Biochemist: A tryptophan sits among aromatic and aliphatic side chains at this site on the phosphatase Phospho2.

The target sequence is: MKTLMVFDFDHTVVDDNSDTWVIRCLPGQTLPDSVKNSYRKGHWTEFMGRVMNYIGDQEVSPDRVRSVMETIPFTAGMTDLLTFISEHKSTIDCIVISDSNTMFIDWILRASGLQAAVDQVFTNPAKFNELGYMEVQCYHSHDCDRCPVNLCKKKVLELYLSEQADGGVEYERIFYVGDGGNDLCPTSCLRGHDVAMPRKGYTLEKLLARLEGQEDKASLRAKVIAWSSGTEVLEELKASMQS

The starting minibinder, 75 residues long, is: MKYKIKSENFEKEFIKFFRWAIKKYGSEESYKELLKLLKEVFANLSPEETKEAIKILKDKFSAEFDIQHLLFLVF

Predicted structure:
Amino acid sequence: MKTLMVFDFDHTVVDDNSDTWVIRCLPGQTLPDSVKNSYRKGHWTEFMGRVMNYIGDQEVSPDRVRSVMETIPFTAGMTDLLTFISEHKSTIDCIVISDSNTMFIDWILRASGLQAAVDQVFTNPAKFNELGYMEVQCYHSHDCDRCPVNLCKKKVLELYLSEQADGGVEYERIFYVGDGGNDLCPTSCLRGHDVAMPRKGYTLEKLLARLEGQEDKASLRAKVIAWSSGTEVLEELKASMQS
Amino acid sequence: MKYKIKSENFEKEFIKFFRWAIKKYGSEESYKELLKLLKEVFANLSPEETKEAIKILKDKFSAEFDIQHLLFLVF
């Protein structure tokens, strides 16, 4: 009898976007137009590669990048939520599915002491090369036309659930906690007793509300419970464990 | 200084403008031209018009574009 907690990272676990937070490590805390103008629609991870190359060209050390990333604020109540999860690992599995990267998320979770709460992080692989530049790659390739090129969160969640089932683990309840448009697709993996938890005032909330108002409600089976803080998510998690 | 437009007129005019712009420049191949156009347009908006335009983008166009990325690239 296990619960699965699935988190987006940016604007969900942390209260900002990690890919844009990193710019704070630069002199002047801005990118030149030549770098910004290199963005191609749908190719955000390639763009982040060019951003990190520019940061390296500015001789910003990996330690400076790390120290800046470690300052990103957690969303209100998320540290309490992740602490609770870390204290209940016998009954709660927790994963992060994110368009960020392995270096940023690992640093941020370690700096907060909350890495033990999270069993797996599915995100773009990143590493520093010998010259001190961070390289970032797309997580996988996929054929979904609704998802970013680097990562389809639905395919990641489907595969995770399939592998857990092959290992004999089935979840009594799944909570999907997110904020953005790329969090819509994975909510279709959720069953009628599972919970989609969109952040109030963000894109996912609006998209899910639109689905509930359409004749095609069958594509959204899960309950929808919006949240403003990790405390509200924790309350829903605790309530579900009592039944 | 730019001429201010009534909120009703501004909202309708901005939505009409943005739908035209993404139809013309919203493809992967033309996205750079869209960003260039938007930078010019926002540079000519008042602070009040800018705030309203950002709200319209978030409210009406978030399904079609990652608005956080778009705003980061424009500003």

Structural biologist: All the structures and binding outcomes here are computed, and none has been measured.

Biochemist: Binder Gln68, in helix 4, lies against target His11 and hydrogen-bonds to it. Does predicted binding survive Gln68→Glu intact?

Structural biologist: Yes, and it improves greatly. Glu68 touches and hydrogen-bonds to both His11 and Asn17 of the target. Its carboxylate offers two acceptor oxygens, which probably outweighs the like charge of target Asp16 nearby. This becomes the working design.

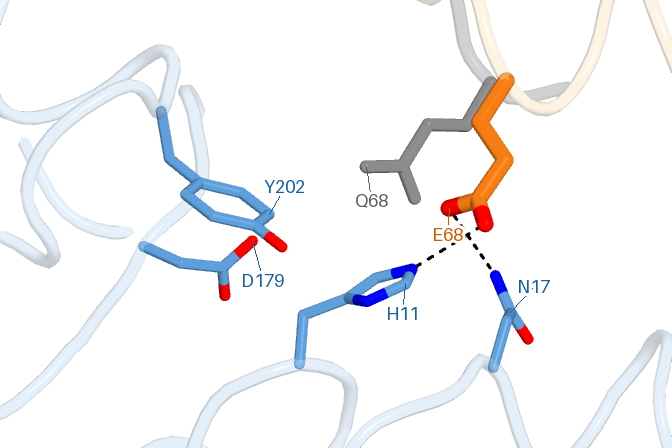
Gln68→Glu near target His11 and Asn17, with the old side chain gray, the new one orange and target residues blue. Each close-up shows one of several predicted models, with close polar atoms joined by dashes; the text follows the consensus of the predictions, so the two can differ.

Biochemist: In binder helix 2, Lys32 grazes target Asn37, while Lys39 hydrogen-bonds to it and salt-bridges target Asp33. How do Lys32→Val and Lys39→Arg affect recognition?

Structural biologist: Predicted recognition improves. Val32 rests against Asn37, and Arg39 keeps both polar links while fitting more closely against Asp33. Snugger packing may explain the gain, though neither mutation can be credited alone. Both are carried forward.

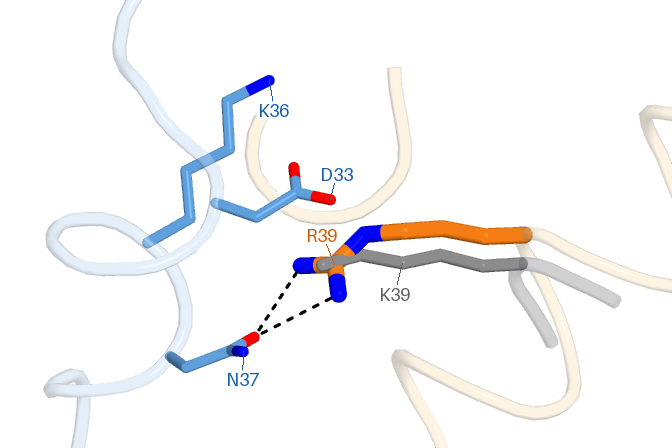
Lys39→Arg with target Asp33, Lys36 and Asn37.

Biochemist: Binder Ala63, in a loop, brushes target Thr203, Leu207 and Arg210. Binder Leu73, in helix 4, nestles among target Lys36, Tyr39, Trp44 and Phe47. True or false: with Ala63→Leu and Leu73→Asp, predicted binding is weaker than the working design's.

Structural biologist: True, far weaker, so neither is kept. No reliable binding arrangement emerges. Burying a carboxylate among aromatic rings is the likely problem, although the larger residue at 63 could contribute.

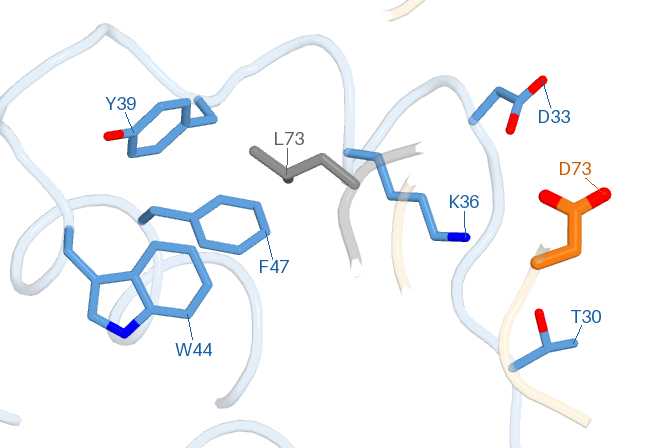
Leu73→Asp laid onto the earlier design's pose, with target Lys36, Tyr39, Trp44 and Phe47.

Biochemist: Binder Lys58, in helix 3, has a backbone hydrogen bond with target Lys206, and binder Leu73 has its aromatic neighbours. Does Lys58→Ile with Leu73→Gly retain, exceed or fall short of the working design's binding?

Structural biologist: It is predicted to fall far short and is dropped. The binder cannot be placed with confidence. Glycine removes the leucine's packing surface and tends to destabilise helices, a plausible cause that this pair doesn't isolate.

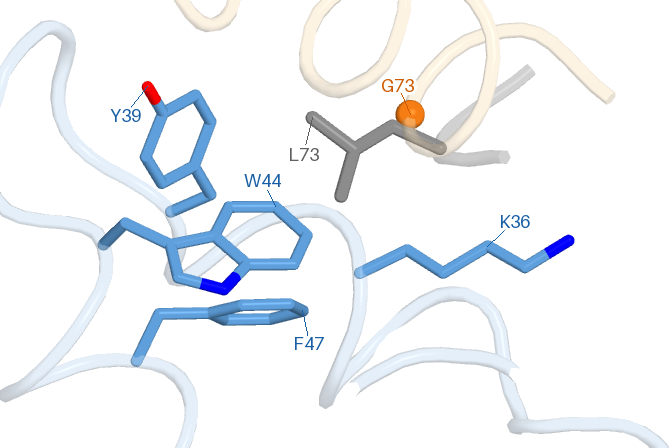
Leu73→Gly with target Lys36, Tyr39, Trp44 and Phe47.

Biochemist: Binder Ser27, in a loop, only skims target Lys41. Does binding survive Ser27→Arg?

Structural biologist: Yes, essentially intact in the prediction. The arginine finds no lasting partner and presumably faces solvent. The working design keeps serine.

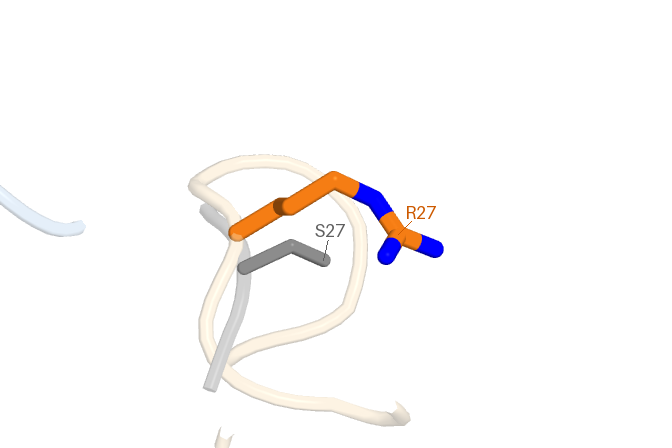
Ser27→Arg, with no target residue close enough to draw.

Biochemist: Binder Ala63 has only glancing contacts, and Phe65, in the same loop, just reaches target Lys41. Could you help me understand the effect of Ala63→Val with Phe65→Glu?

Structural biologist: Modelled recognition improves. Val63 settles against target Lys206, Leu207 and Arg210, Glu65 salt-bridges Lys41, and binder Glu64 gains a salt bridge to Arg210. Added packing and acids facing basic residues could both help. Both mutations join the working design.

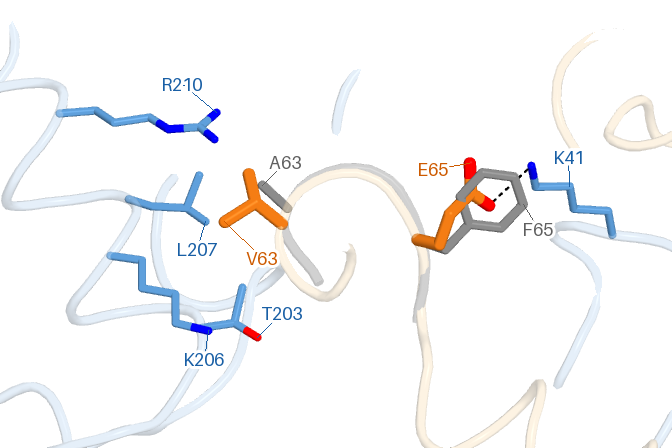
Ala63→Val and Phe65→Glu with target Lys41, Lys206, Leu207 and Arg210.

Biochemist: Binder Arg39 pairs with target Asp33, and binder Glu65 with target Lys41. True or false: Arg39→Glu with Glu65→Val binds less tightly than the working design.

Structural biologist: True, by a large predicted margin, so both are discarded. Both salt bridges vanish and the binder shifts, with Glu39 hydrogen-bonding to target Thr203. Binder Val63, Glu64 and Glu68 lose links to target Lys206, Arg210 and Asn17, respectively. Repulsion from Asp33, combined with the lost attraction to Lys41, may drive the move.

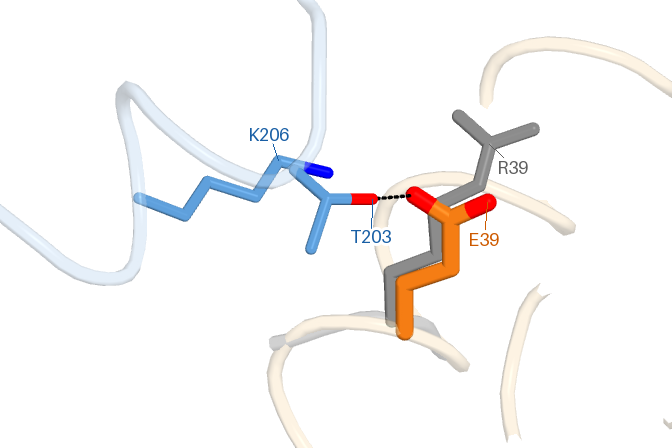
Arg39→Glu with target Thr203 and Lys206, the old binder laid onto the new pose.

Biochemist: Binder Glu28, in helix 2, touches and hydrogen-bonds to target His43, while binder Leu73 meets the aromatic patch. How does Glu28→Gln with Leu73→Phe measure up to the working design?

Structural biologist: Its computed binding falls far short, and it is set aside. Gln28 keeps the hydrogen bond and Phe73 the same neighbours, but binder Arg39 loses target Asp33, and binder Phe75 loses a backbone hydrogen bond with target Lys36. The bulkier ring may pry these apart, though removing the charge at 28 could also matter.

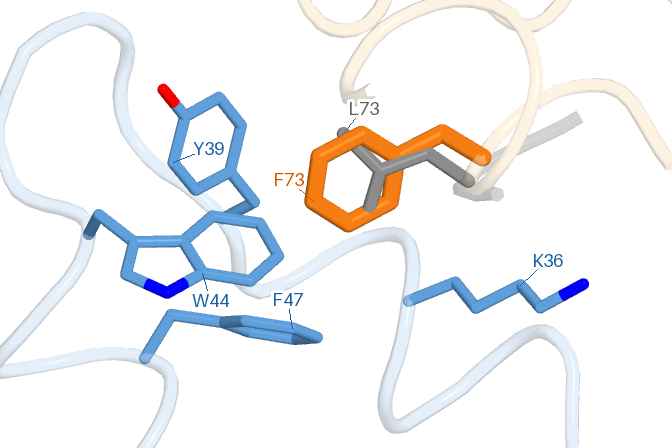
Leu73→Phe with target Lys36, Tyr39, Trp44 and Phe47.

Biochemist: Binder Asp59, in helix 3, grazes target Lys206. Binder Phe72, in helix 4, sits among target Thr20, Ile23, Leu31, Trp44 and Phe47, with a backbone hydrogen bond to Lys36. Does binding survive Asp59→Trp and Phe72→Ile intact?

Structural biologist: No, it is predicted to weaken, and neither stays. Trp59 still hardly reaches Lys206, while Ile72 loses Leu31, Phe47 and the hydrogen bond. Isoleucine probably underfills the pocket, though the tryptophan may share responsibility.

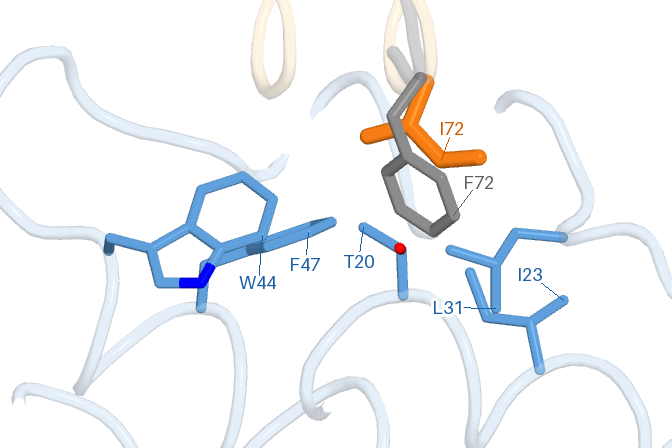
Phe72→Ile with target Thr20, Ile23, Leu31, Trp44 and Phe47.

Biochemist: Binder Glu65 engages target Lys41, and binder Glu68 target His11 and Asn17. What do Glu65→His and Glu68→Pro do to recognition?

Structural biologist: Predicted recognition suffers, so the glutamates stay. Neither replacement holds a steady contact. The missing polar links are a likely cause, and proline may also disturb helix 4.

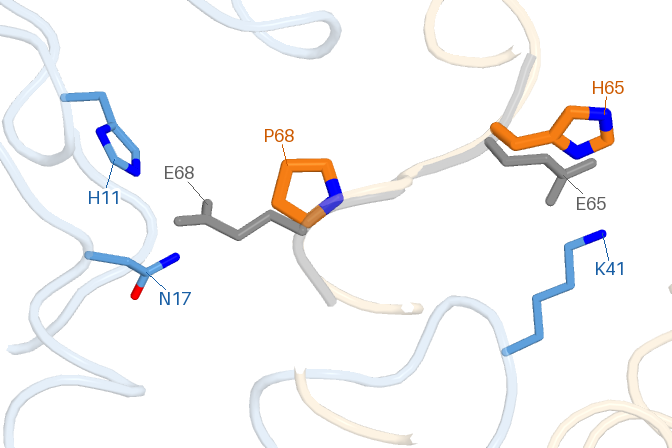
Glu65→His and Glu68→Pro with target His11, Asn17 and Lys41.

Biochemist: Binder Ala53, in helix 3, has no regular partner, while binder Val63 leans on target Lys206, Leu207 and Arg210. True or false: Ala53→Gly with Val63→Ala binds less tightly.

Structural biologist: False; predicted binding is roughly equal, and the working design stands. Gly53 remains unengaged, and Ala63 makes only light contact. This suggests that the earlier gain owes more to Glu65 than to Val63.

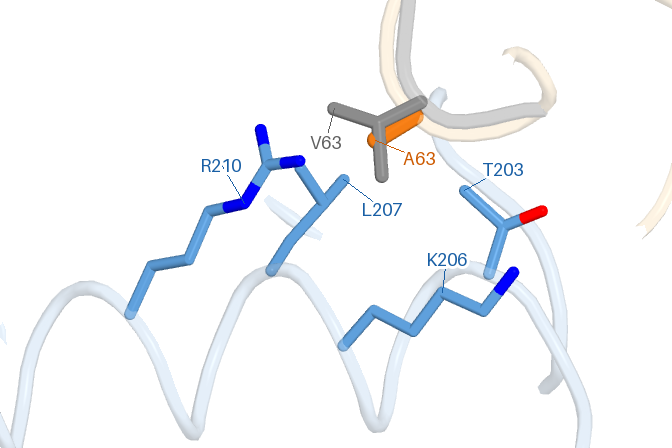
Val63→Ala with target Thr203, Lys206, Leu207 and Arg210.

Biochemist: Binder His69, in helix 4, rests on target Trp44. Does His69→Trp retain, exceed or fall short of the working design's binding?

Structural biologist: It falls short in the prediction, so histidine stays. Trp69 reaches target Thr20, Tyr39, Trp44 and Phe47, and binder Ser62 gains a backbone hydrogen bond with target Thr203. However, binder Phe72 and Leu73 both lose Trp44. The large ring apparently crowds out more valuable packing.

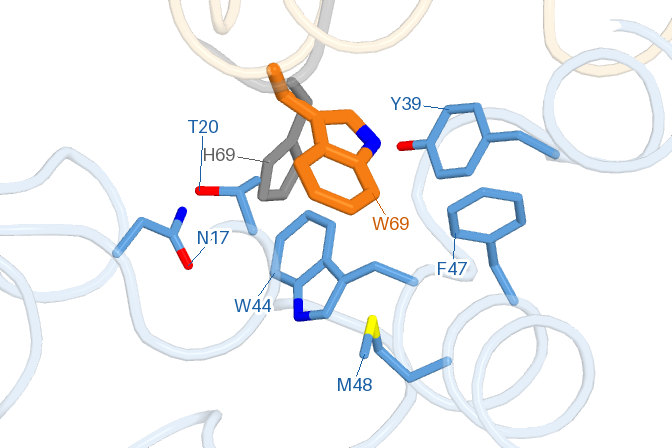
His69→Trp with target Thr20, Tyr39, Trp44 and Phe47.

Biochemist: Binder Val32 lies against target Asn37. Does binding come through Val32→Pro intact?

Structural biologist: Yes, it is expected to be about the same. Pro32 meets target Arg40 instead, perhaps trading one modest contact for another. Valine is kept.

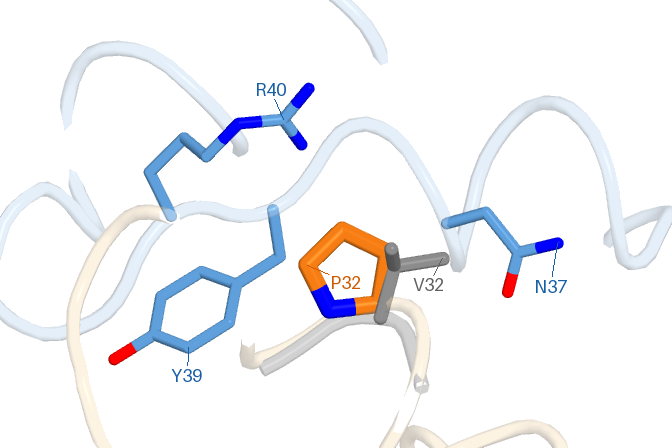
Val32→Pro with target Asn37, Tyr39 and Arg40.

Biochemist: Binder Pro47, in helix 3, makes no persistent target contact. How does Pro47→Glu affect recognition?

Structural biologist: Modelled recognition looks essentially the same. Glutamate finds no partner either, probably because this position lies outside the interface. The working design is unchanged.

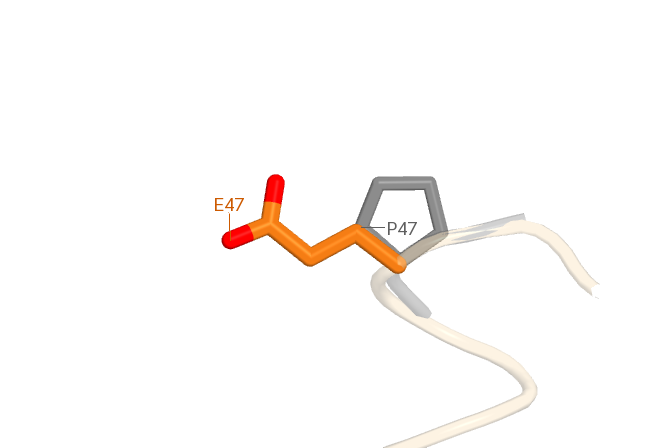
Pro47→Glu, with no target residue near enough to show.

Biochemist: Binder Phe72 occupies the pocket lined by target Ile23, Leu31, Trp44 and Phe47. True or false: the Phe72→Asn variant binds less tightly.

Structural biologist: True, predicted binding is far weaker, and phenylalanine stays. There is no dependable pose to inspect, but this trial isolates position 72. As the isoleucine variant also suggests, the pocket seems to need a large nonpolar side chain.

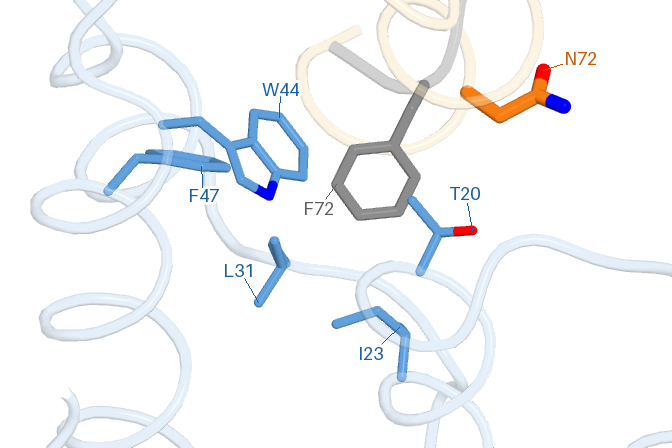
Phe72→Asn with target Thr20, Ile23, Leu31, Trp44 and Phe47.

Biochemist: Binder Arg39 holds target Asp33 and Asn37, and binder Glu68 holds target His11 and Asn17. Does Arg39→Leu with Glu68→Gln match, exceed or fall short of the working design?

Structural biologist: Its predicted binding falls far short, and neither mutation is kept. The binder's placement becomes uncertain. Leucine cannot form arginine's polar links, and glutamine reverses a favorable mutation, so both plausibly contribute.

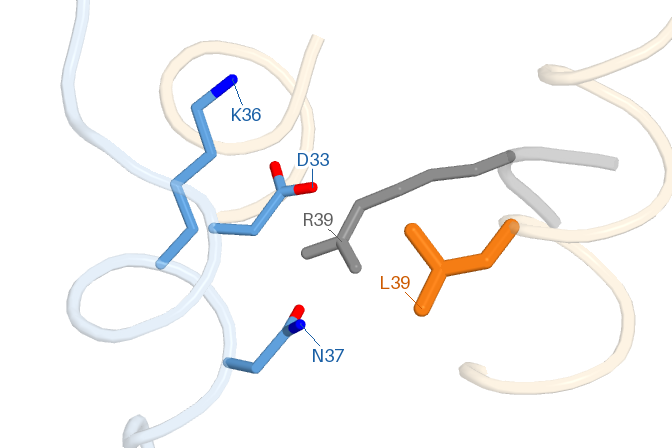
Arg39→Leu with target Asp33, Lys36 and Asn37.

Biochemist: Which design comes out best overall?

Structural biologist: The one carrying Lys32→Val, Lys39→Arg, Ala63→Val, Phe65→Glu and Gln68→Glu. It is predicted to bind far better than the start, with a confidently modelled interface.

Its sequence is: MKYKIKSENFEKEFIKFFRWAIKKYGSEESYVELLKLLREVFANLSPEETKEAIKILKDKFSVEEDIEHLLFLVF

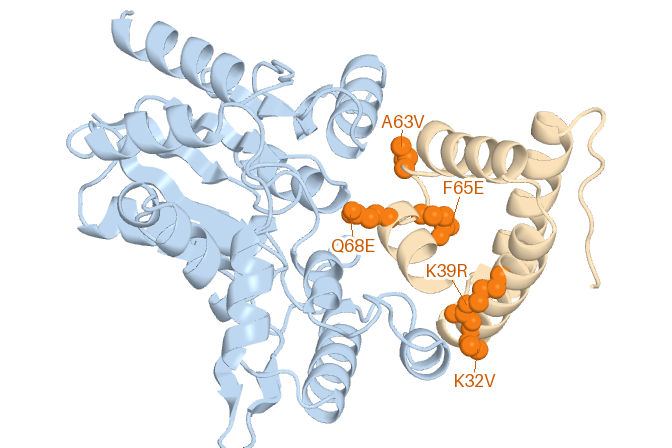
The whole final complex, with the target pale blue, the binder pale orange and side chains that differ from the start as orange spheres.

Biochemist: What does this target want from a binder?

Structural biologist: The predictions favor a closely fitted hydrophobic centre around target Trp44 and Phe47, with the binder supplying an aromatic ring at 72, leucine at 73 and the modest ring of histidine at 69. Around it they favor complementary polar groups: Glu68 for target His11 and Asn17, a positive residue at 39 for target Asp33, and acids at 64 and 65 for target Arg210 and Lys41. Binder positions 27, 32, 47, 53 and 63 appear to allow some variation.

They disfavor shrinking 72 or making it polar, and crowding 69 with tryptophan. On the less direct evidence of paired mutations, they also argue against aspartate, glycine or phenylalanine at 73, and against removing or reversing the charges at 39, 65 and 68.